The target is a DUF4333 domain-containing protein from Corynebacterium, possibly just one domain of it.

Target sequence: MKQKAGLAVMILLAVIMSTTIRERMPNPQDTFARPFEYSGNTAPGFGELGDVKAKLTDSVDGNRTTETFIEIQFGFTTSKYQRPPYATLVDGKNRDINPLRPPKCGSVQTGVPVTCTVGFEVARDATDNAVLRVHPGYSDSAAPVIVHPLTLEGGTNG

Starting minibinder sequence: MLIEKRIVDGFEFEFYMSISVSGIKKIDVYARRLDESRLKQIVKVYLGDDNQLYYEPFGPLSDSFLRAIEEVAEKHKKQLENA

Predicted starting complex, target first:
């Protein structure tokens, strides 16, 4: 009994350490994968992008910056994954940047439209020609991405 | 402000130092494959109130990427503290 319990503990510890190491070892291929990009607001096997509204703002979630913020509200209807999508932004200098926080969509159910909100801190000289990228966010290098060029609402009276 | 470029395992890393209005001092880390032009933000490094560096990765990172990022961030920590 004592010998079998000790062996079981050693095996369990080895499994825990092995899985932890694997989950912590990054795979750069997944981070830099070149997925299929869809410009028609629908990506088969993922979902459909609804109305997109984007604006420049001085603050998002109470944060302020000397650069600027782009705040985006977009509709989304998932066809597969019942969780909020990820979003990134390609700025005017061709940099794919991450949001201040993951998109807030509420409860996501297949076939049910939701409204998502997401914000990005963007350099003041890189706000033109920005592109929203909406994707599943998992390490599937073939996962589709919906790309949507932004038209920024609001701004200065010049 | 670009403070360093570095090549790591076939990728070019670019390190940008900036400060938000709220006083958060940070280094944004971008990387691209050498045969591509689009940079991808992979890590945000920020200086906490305790004057320590904190690392926020935006996805899985290899040990070589992490070591290079930590090395550059520590190299420029004094500059970040004084920004």
């Amino acid at each position: 009994m004592k010998q079998k319990a000790g062996l079981a503990v050693m095996i369990l510890l080895a499994v825990i350490m092995s899985t932890t190491i694997r989950e912590r070892m990054p795979n750069p291929q997944d981070t830099f994968a070149r997925p299929f990009e869809y410009s028609g607001n629908t990506a088969p096997g993922f979902g459909e992008l609804g109305d997109v509204k984007a604006k420049l703002t001085d603050s998002v979630d109470g944060n302020r910056t000397t650069e600027t913020f782009i705040e985006i509200q977009f509709g989304f209807t998932t066809s597969k994954y019942q969780r909020p999508p990820y979003a990134t932004l390609v700025d005017g200098k061709n940099r794919d940047i991450n949001p201040l926080r993951p998109p807030k969509c509420g409860s996501v159910q297949t076939g049910v439209p939701v409204t998502c909100t997401v914000g990005f801190e963007v350099a003041r000289d890189a706000t033109d020609n920005a592109v929203l990228r909406v994707h599943p966010g998992y390490s599937d290098s073939a996962a589709p991405v919906i790309v949507h060029p932004l038209t920024l609402e609001g701004g200065t009276n010049g | 402000m670009l403070i360093e470029k570095r090549i790591v395992d076939g990728f070019e890393f670019e390190f940008y130092m900036s400060i938000s209005v709220s006083g958060i001092k940070k280094i944004d880390v971008y990387a691209r494959r050498l045969d591509e032009s689009r940079l991808k933000q992979i890590v945000k490094v920020y200086l906490g109130d305790d004057n320590q560096l904190y690392y926020e990765p935006f996805g899985p990172l290899s040990d070589s990427f992490l070591r290079a990022i930590e090395e550059v961030a520590e190299k420029h920590k004094k500059q970040l503290e004084n920004a």

Every structure and binding effect described here is computed, and none is measured.

## Candidate 1

What does E36Y do in a binder loop? Predicted binding is reduced. Glu36 both lies against the target's Arg34 and forms a salt bridge with it. Neutral tyrosine keeps only the packing, so the charge pair probably matters. The binder's Pro60 also loses its backbone hydrogen bond to the target's Thr31.

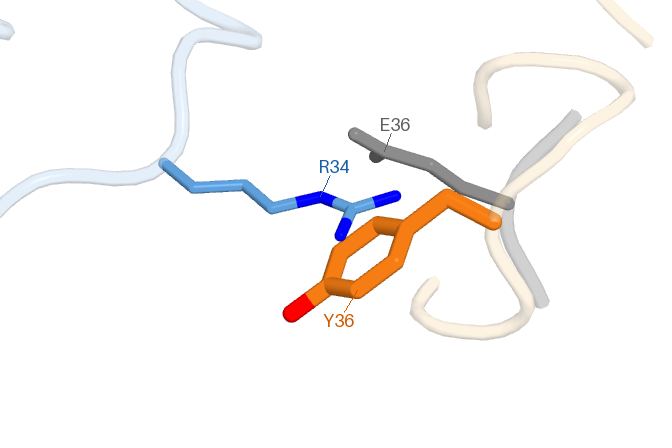
E36Y beside the target's Arg34, with the old side chain gray, the new one orange and target residues blue. These views use one predicted model apiece and draw its polar contacts as dashes; the description keeps to bonds found in a majority of the models.

## Candidate 2

How does the loop mutation F58L fare? By the model, this candidate is less likely to bind. Leucine rests on the target's Asn98 as Phe58 does, but the binder shifts, and its Gln41 loses some hydrogen bonding to Asn98. The broad aromatic ring may help hold this region in position.

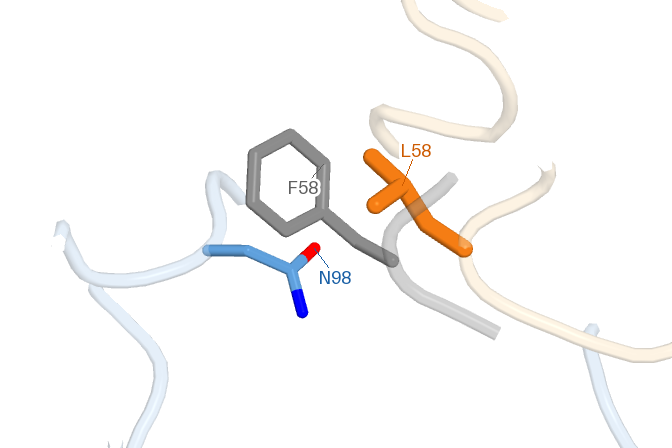
F58L next to the target's Asn98.

## Candidate 3

What follows from F11M + Q41L, in strands 2 and 4? Predicted binding is sharply reduced, with no reliable placement of the binder. In the baseline, Phe11 touches the target's Phe32, while Gln41 hydrogen-bonds to the target's Asp96 and Asn98. Leucine's side chain cannot make such bonds and methionine lacks a ring, so either could be responsible.

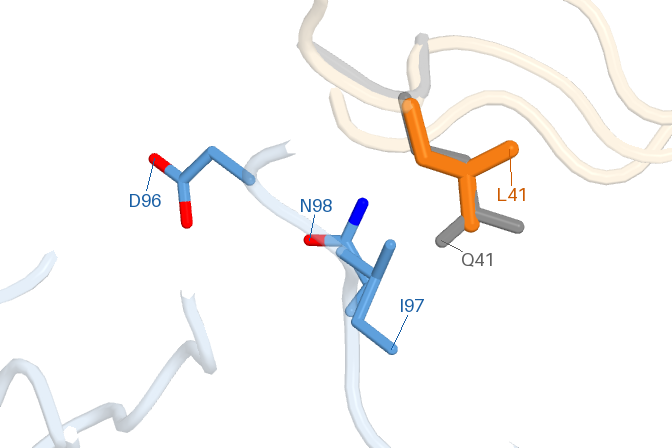
Q41L, laid onto the earlier pose, with the target's Asp96, Ile97 and Asn98.

## Candidate 4

What is the effect of I42Q in strand 4? The model finds binding much less likely and cannot settle on a complex. Ile42 is one of several nonpolar binder residues gathered around the target's Phe32. A polar amide probably suits that greasy patch poorly.

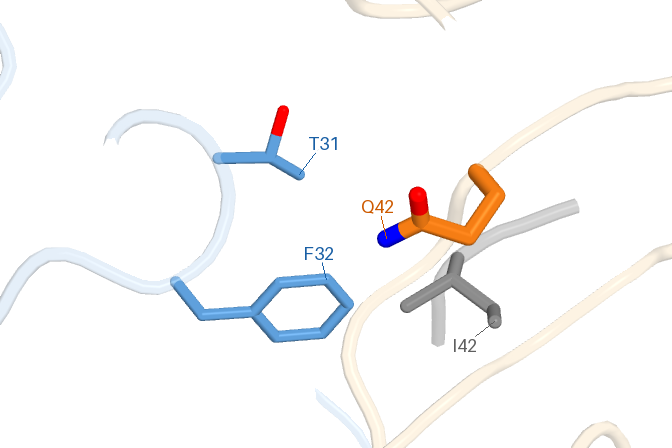
I42Q near the target's Thr31 and Phe32.

## Candidate 5

How does A31Q + F58A compare with the baseline? Predicted binding falls steeply, and the binder's position becomes uncertain. Ala31, in strand 3, sits against the target's Phe32, where glutamine may be too large or too polar. F58A removes the ring that leans on the target's Asn98. Their effects cannot be separated.

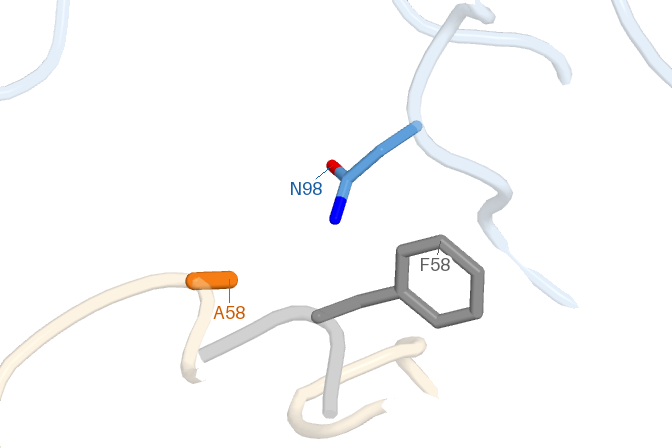
F58A beside the target's Asn98.

## Candidate 6

What happens with Y30L + Q41E, in strands 3 and 4? Predicted binding is improved, and this becomes the baseline. Tyr30 touches the target's Arg95 and Ile97, whereas leucine touches only Arg95. Glu41, close to glutamine in shape, keeps the backbone pairing with the target's Asp96 and most of the hydrogen bonding to Asn98. The binder shifts, but no added contact explains the gain, and neither mutation can be credited alone.

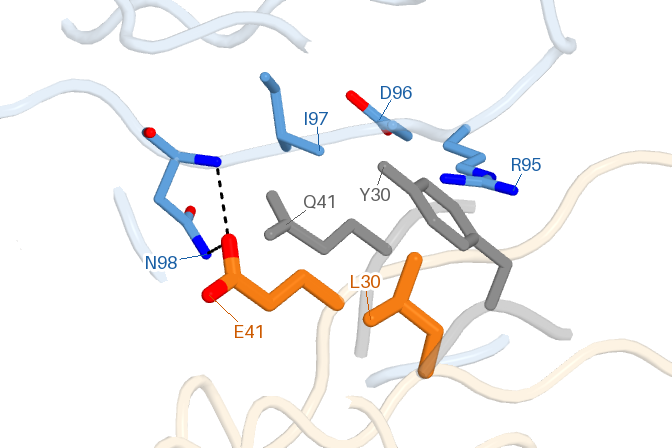
Y30L + Q41E with the target's Arg95, Asp96, Ile97 and Asn98.

## Candidate 7

What comes of E41W + Q52W, in strands 4 and 5? This candidate is far less likely to bind, by the model, and has no dependable pose. Bulky tryptophan may not fit where Glu41 bonds to the target's Asp96 and Asn98. Gln52 has no lasting target contact, making position 41 the likelier cause, though not a proven one.

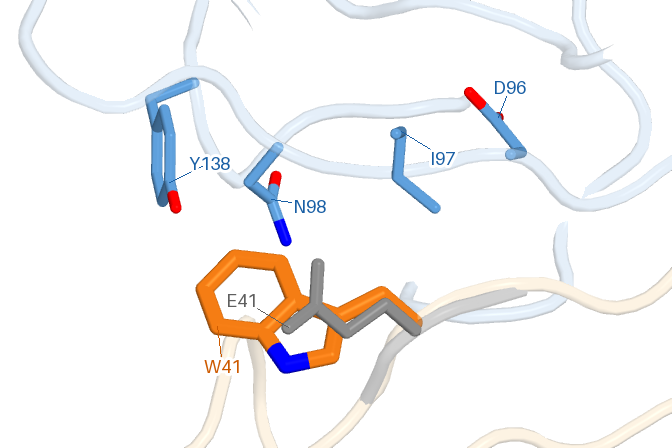
E41W, laid onto the earlier pose, with the target's Asp96, Ile97, Asn98 and Tyr138.

## Candidate 8

Where does E41Q + G59F lead? Predicted binding is reduced. Gln41 recovers its original hydrogen bonds. The loop residue Gly59 only grazes the target's Thr31, while phenylalanine reaches Thr31, Phe32 and Tyr138. However, the binder moves: its Lys40 and Pro60 lose contacts with Thr31, and its Phe65 leaves Phe32. The new ring may displace its neighbours, although losing the charge at 41 could also contribute.

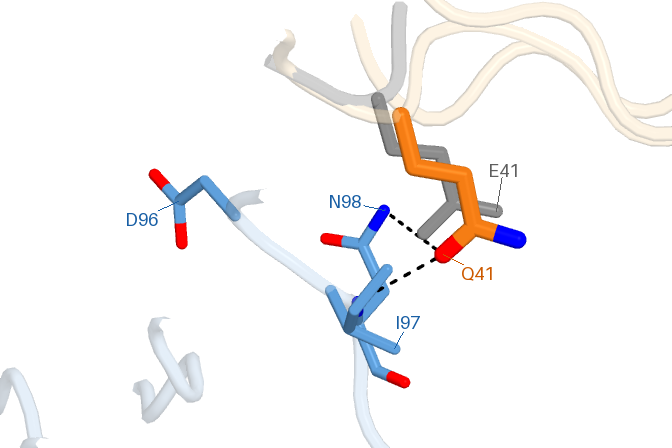
E41Q with the target's Asp96, Ile97 and Asn98.

## Candidate 9

What does M1P do at the start of strand 1? Predicted binding is essentially unchanged, and the baseline keeps Met1. Neither residue makes a steady contact with the target, which probably explains the indifference.

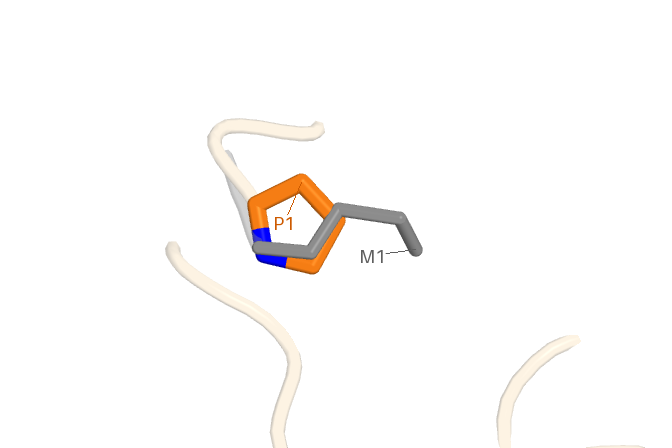
M1P, with no target residue close enough to be drawn.

## Candidate 10

How does the model judge F58M? It finds the candidate less likely to bind. Methionine still meets the target's Asn98, but the binder shifts, as it does with leucine. Both results suggest that this loop position benefits from a flat, rigid ring as well as nonpolar character.

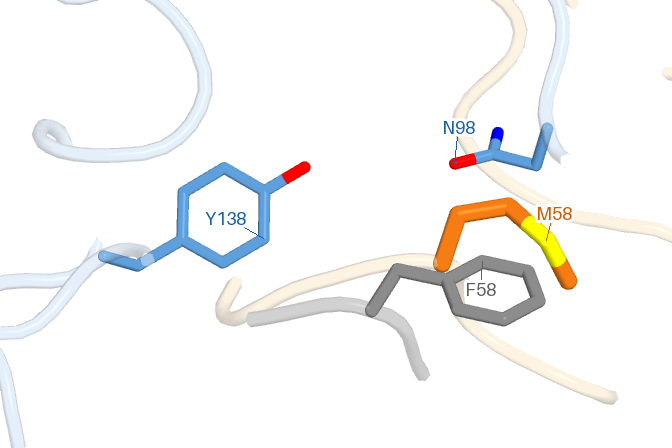
F58M near the target's Asn98 and Tyr138.

## Candidate 11

What does E41L do on its own? Predicted binding is greatly reduced, and no trustworthy complex emerges. Leucine cannot reproduce Glu41's side-chain hydrogen bonding to the target's Asn98. That polar link appears central, and its loss could be enough to account for candidate 3.

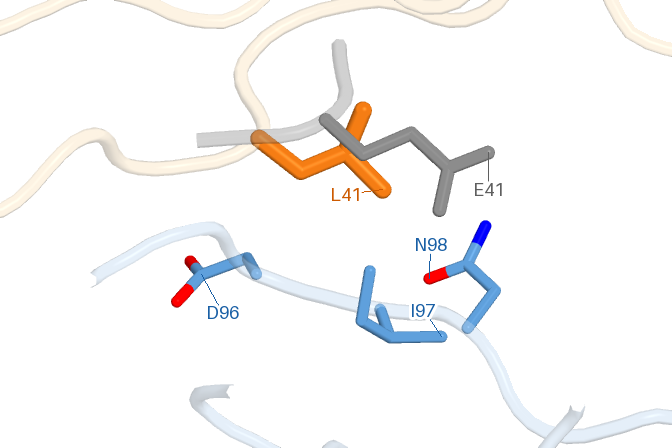
E41L with the target's Asp96, Ile97 and Asn98.

## Candidate 12

What is the result of Y16D in strand 2? The candidate is more likely to bind, by the model, so Asp16 joins the baseline. Both tyrosine and aspartate only brush the target's Arg95, so direct contacts do not explain the gain. A negative charge near that arginine may help, although no salt bridge appears.

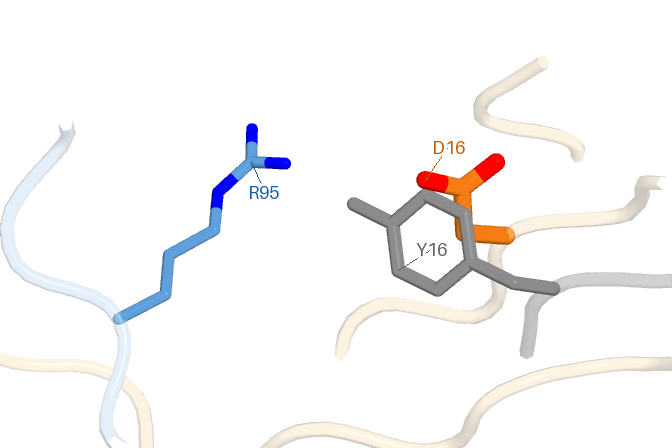
Y16D near the target's Arg95.

## Candidate 13

How does E41K play out? Predicted binding drops heavily, leaving the binder without a convincing position. Lysine is polar, but it is longer than glutamate, positively charged, and unable to accept hydrogen bonds with its side chain. The target's Asn98 seems to need the geometry that glutamate and glutamine share.

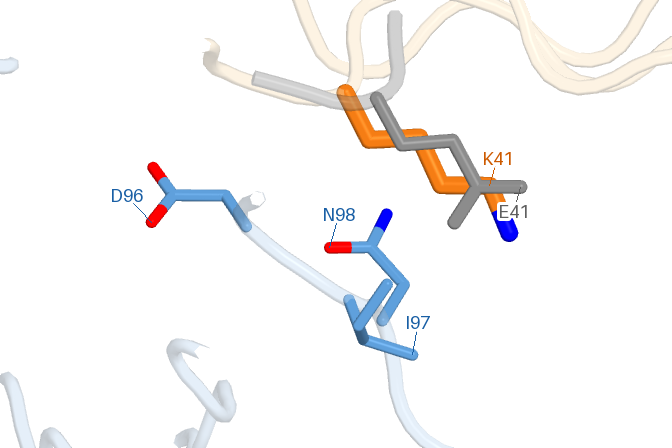
E41K with the target's Asp96, Ile97 and Asn98.

## Candidate 14

What does V21S + K40M bring? The model makes binding less likely. In a binder loop, Val21 nestles against the target's Asn63 and Phe69, and serine trades these for contacts with Glu121. In strand 4, Met40 adds packing on the target's Phe32 but gives up Lys40's salt bridge to Asp96. Either the lost nonpolar contact or the lost charge pair could be the cost.

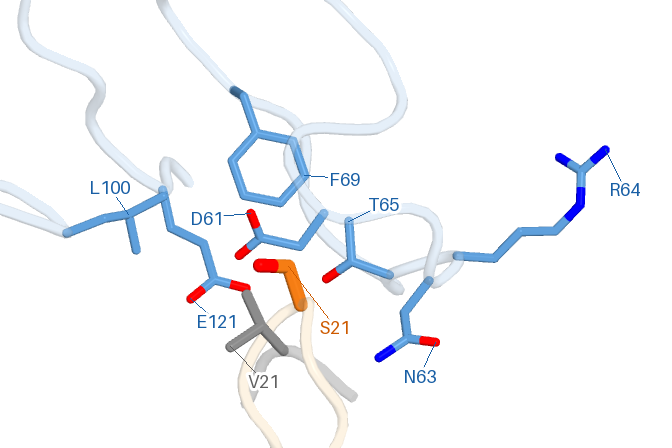
V21S among target residues including Asn63, Phe69, Leu100 and Glu121.

## Candidate 15

What about the loop mutation S22N? Predicted binding is improved, and Asn22 is carried forward. Ser22 hardly reaches the target's Asn63 and Arg64. Asparagine hydrogen-bonds to Asn63 and to the backbone of Arg64, and the two backbones pair there as well. Its longer amide side chain probably helps fasten loop to loop. The binder's Lys40 also gains contact with the target's Phe32.

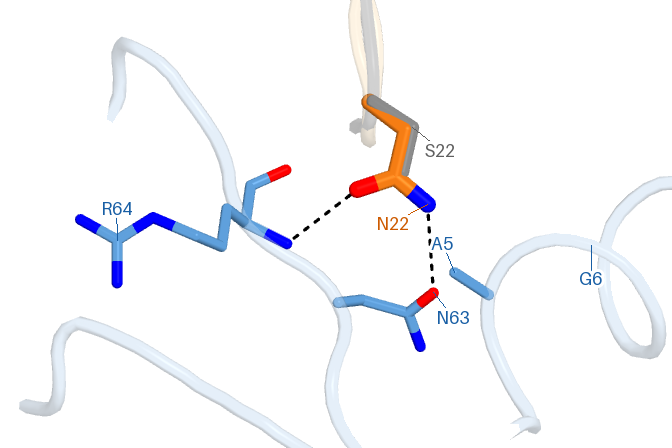
S22N by the target's Asn63 and Arg64, with the old binder laid onto the new pose.

## Candidate 16

How does V21L + L66E turn out? By the model, it is more likely to bind, and both mutations enter the baseline. Leu21 gives up valine's contact with the target's Asn63, keeps Phe69 and reaches Leu100 and Glu121. In the binder's helix, Leu66 scarcely touches the target, whereas glutamate forms a salt bridge with the target's Arg22.

The binder's Ser20 also gains backbone bonds to the target's Thr65 and Thr66, and its Lys26 pairs with Glu121. Fuller packing and added charge pairs may both help, but neither mutation is tested alone.

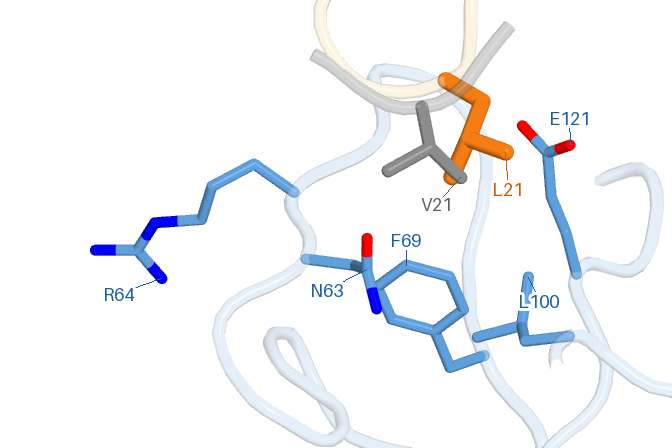
V21L with the target's Asn63, Arg64, Phe69, Leu100 and Glu121.

## Candidate 17

What does L39N do in strand 4? Predicted binding is strongly reduced. Like Leu39, asparagine pairs through its backbone with the target's Asn94 and Asp96 and lies against Arg95. The binder shifts and even gains a salt bridge from its Glu14 to Arg95, so the contacts do not explain the drop. Leucine may better cover the arginine's nonpolar stem or better support the strand.

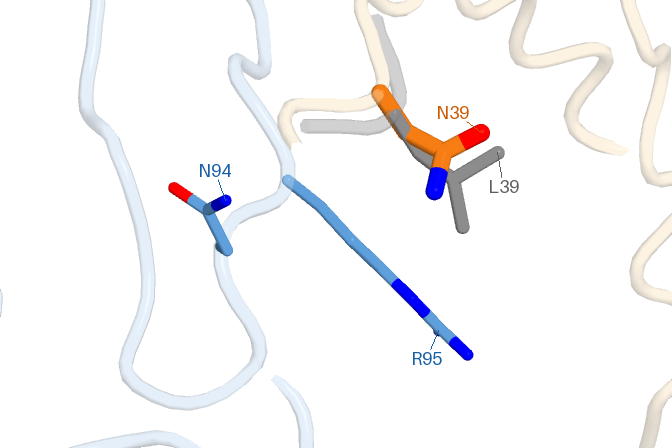
L39N beside the target's Asn94 and Arg95.

## Candidate 18

What is the outcome of S20R + I42L? This candidate is less likely to bind, by the model. The loop residue Ser20 hydrogen-bonds to the target's Thr65, Thr66 and Glu121, while arginine merely rests against Glu121. Leu42 keeps isoleucine's contact with the target's Phe32. The binder shifts and loses its Lys26 salt bridge to Glu121. Disruption of the loop is a plausible cause, but I42L may share the blame.

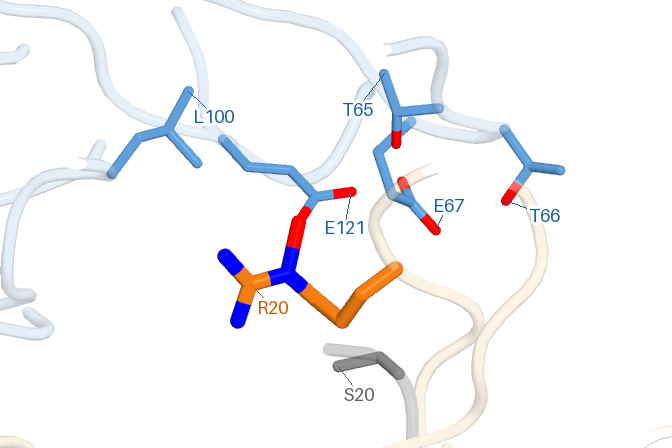
S20R with the target's Thr65, Thr66, Glu67, Leu100 and Glu121.

## What the target wants

The best design is candidate 16, carrying Y16D + V21L + S22N + Y30L + Q41E + L66E. Its predicted binding is greatly improved over the start, and its interface is modelled with confidence.

Final sequence: MLIEKRIVDGFEFEFDMSISLNGIKKIDVLARRLDESRLKEIVKVYLGDDNQLYYEPFGPLSDSFERAIEEVAEKHKKQLENA

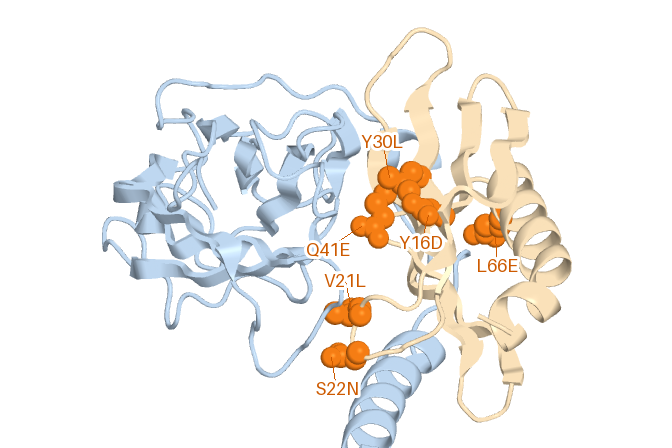
The final complex, with the target pale blue, the binder pale orange and side chains that differ from the start as orange spheres.

The predictions favor a binder strand paired with the target's Asn94 and Asp96, with leucine at binder position 39 and glutamate or glutamine at 41 to hydrogen-bond with Asn98. The binder's Phe58 is preferred beside that same asparagine. Around the target's Phe32, they favor a nonpolar cluster, supplied by the binder's Phe11, Ala31, Ile42 and Phe65.

A second anchor is the binder loop of Ser20, Leu21 and Asn22, which combines hydrogen bonds along the target's Asn63 to Thr66 with nonpolar packing on Phe69 and Leu100. The best model also matches charges: the binder's Asp35 and Glu36 with the target's Arg34, Asp63 and Glu66 with Arg22, Lys40 with Asp96, and Lys26 with Glu121. Aspartate is favored over tyrosine at binder position 16, near the target's Arg95.

The predictions argue against leucine or lysine at binder position 41, polar amides at 39 or 42, replacing the ring at 58, and giving up the acid at 36. Bulky residues at 20, 41 and 59 are also suspect, though they are seen only alongside other mutations.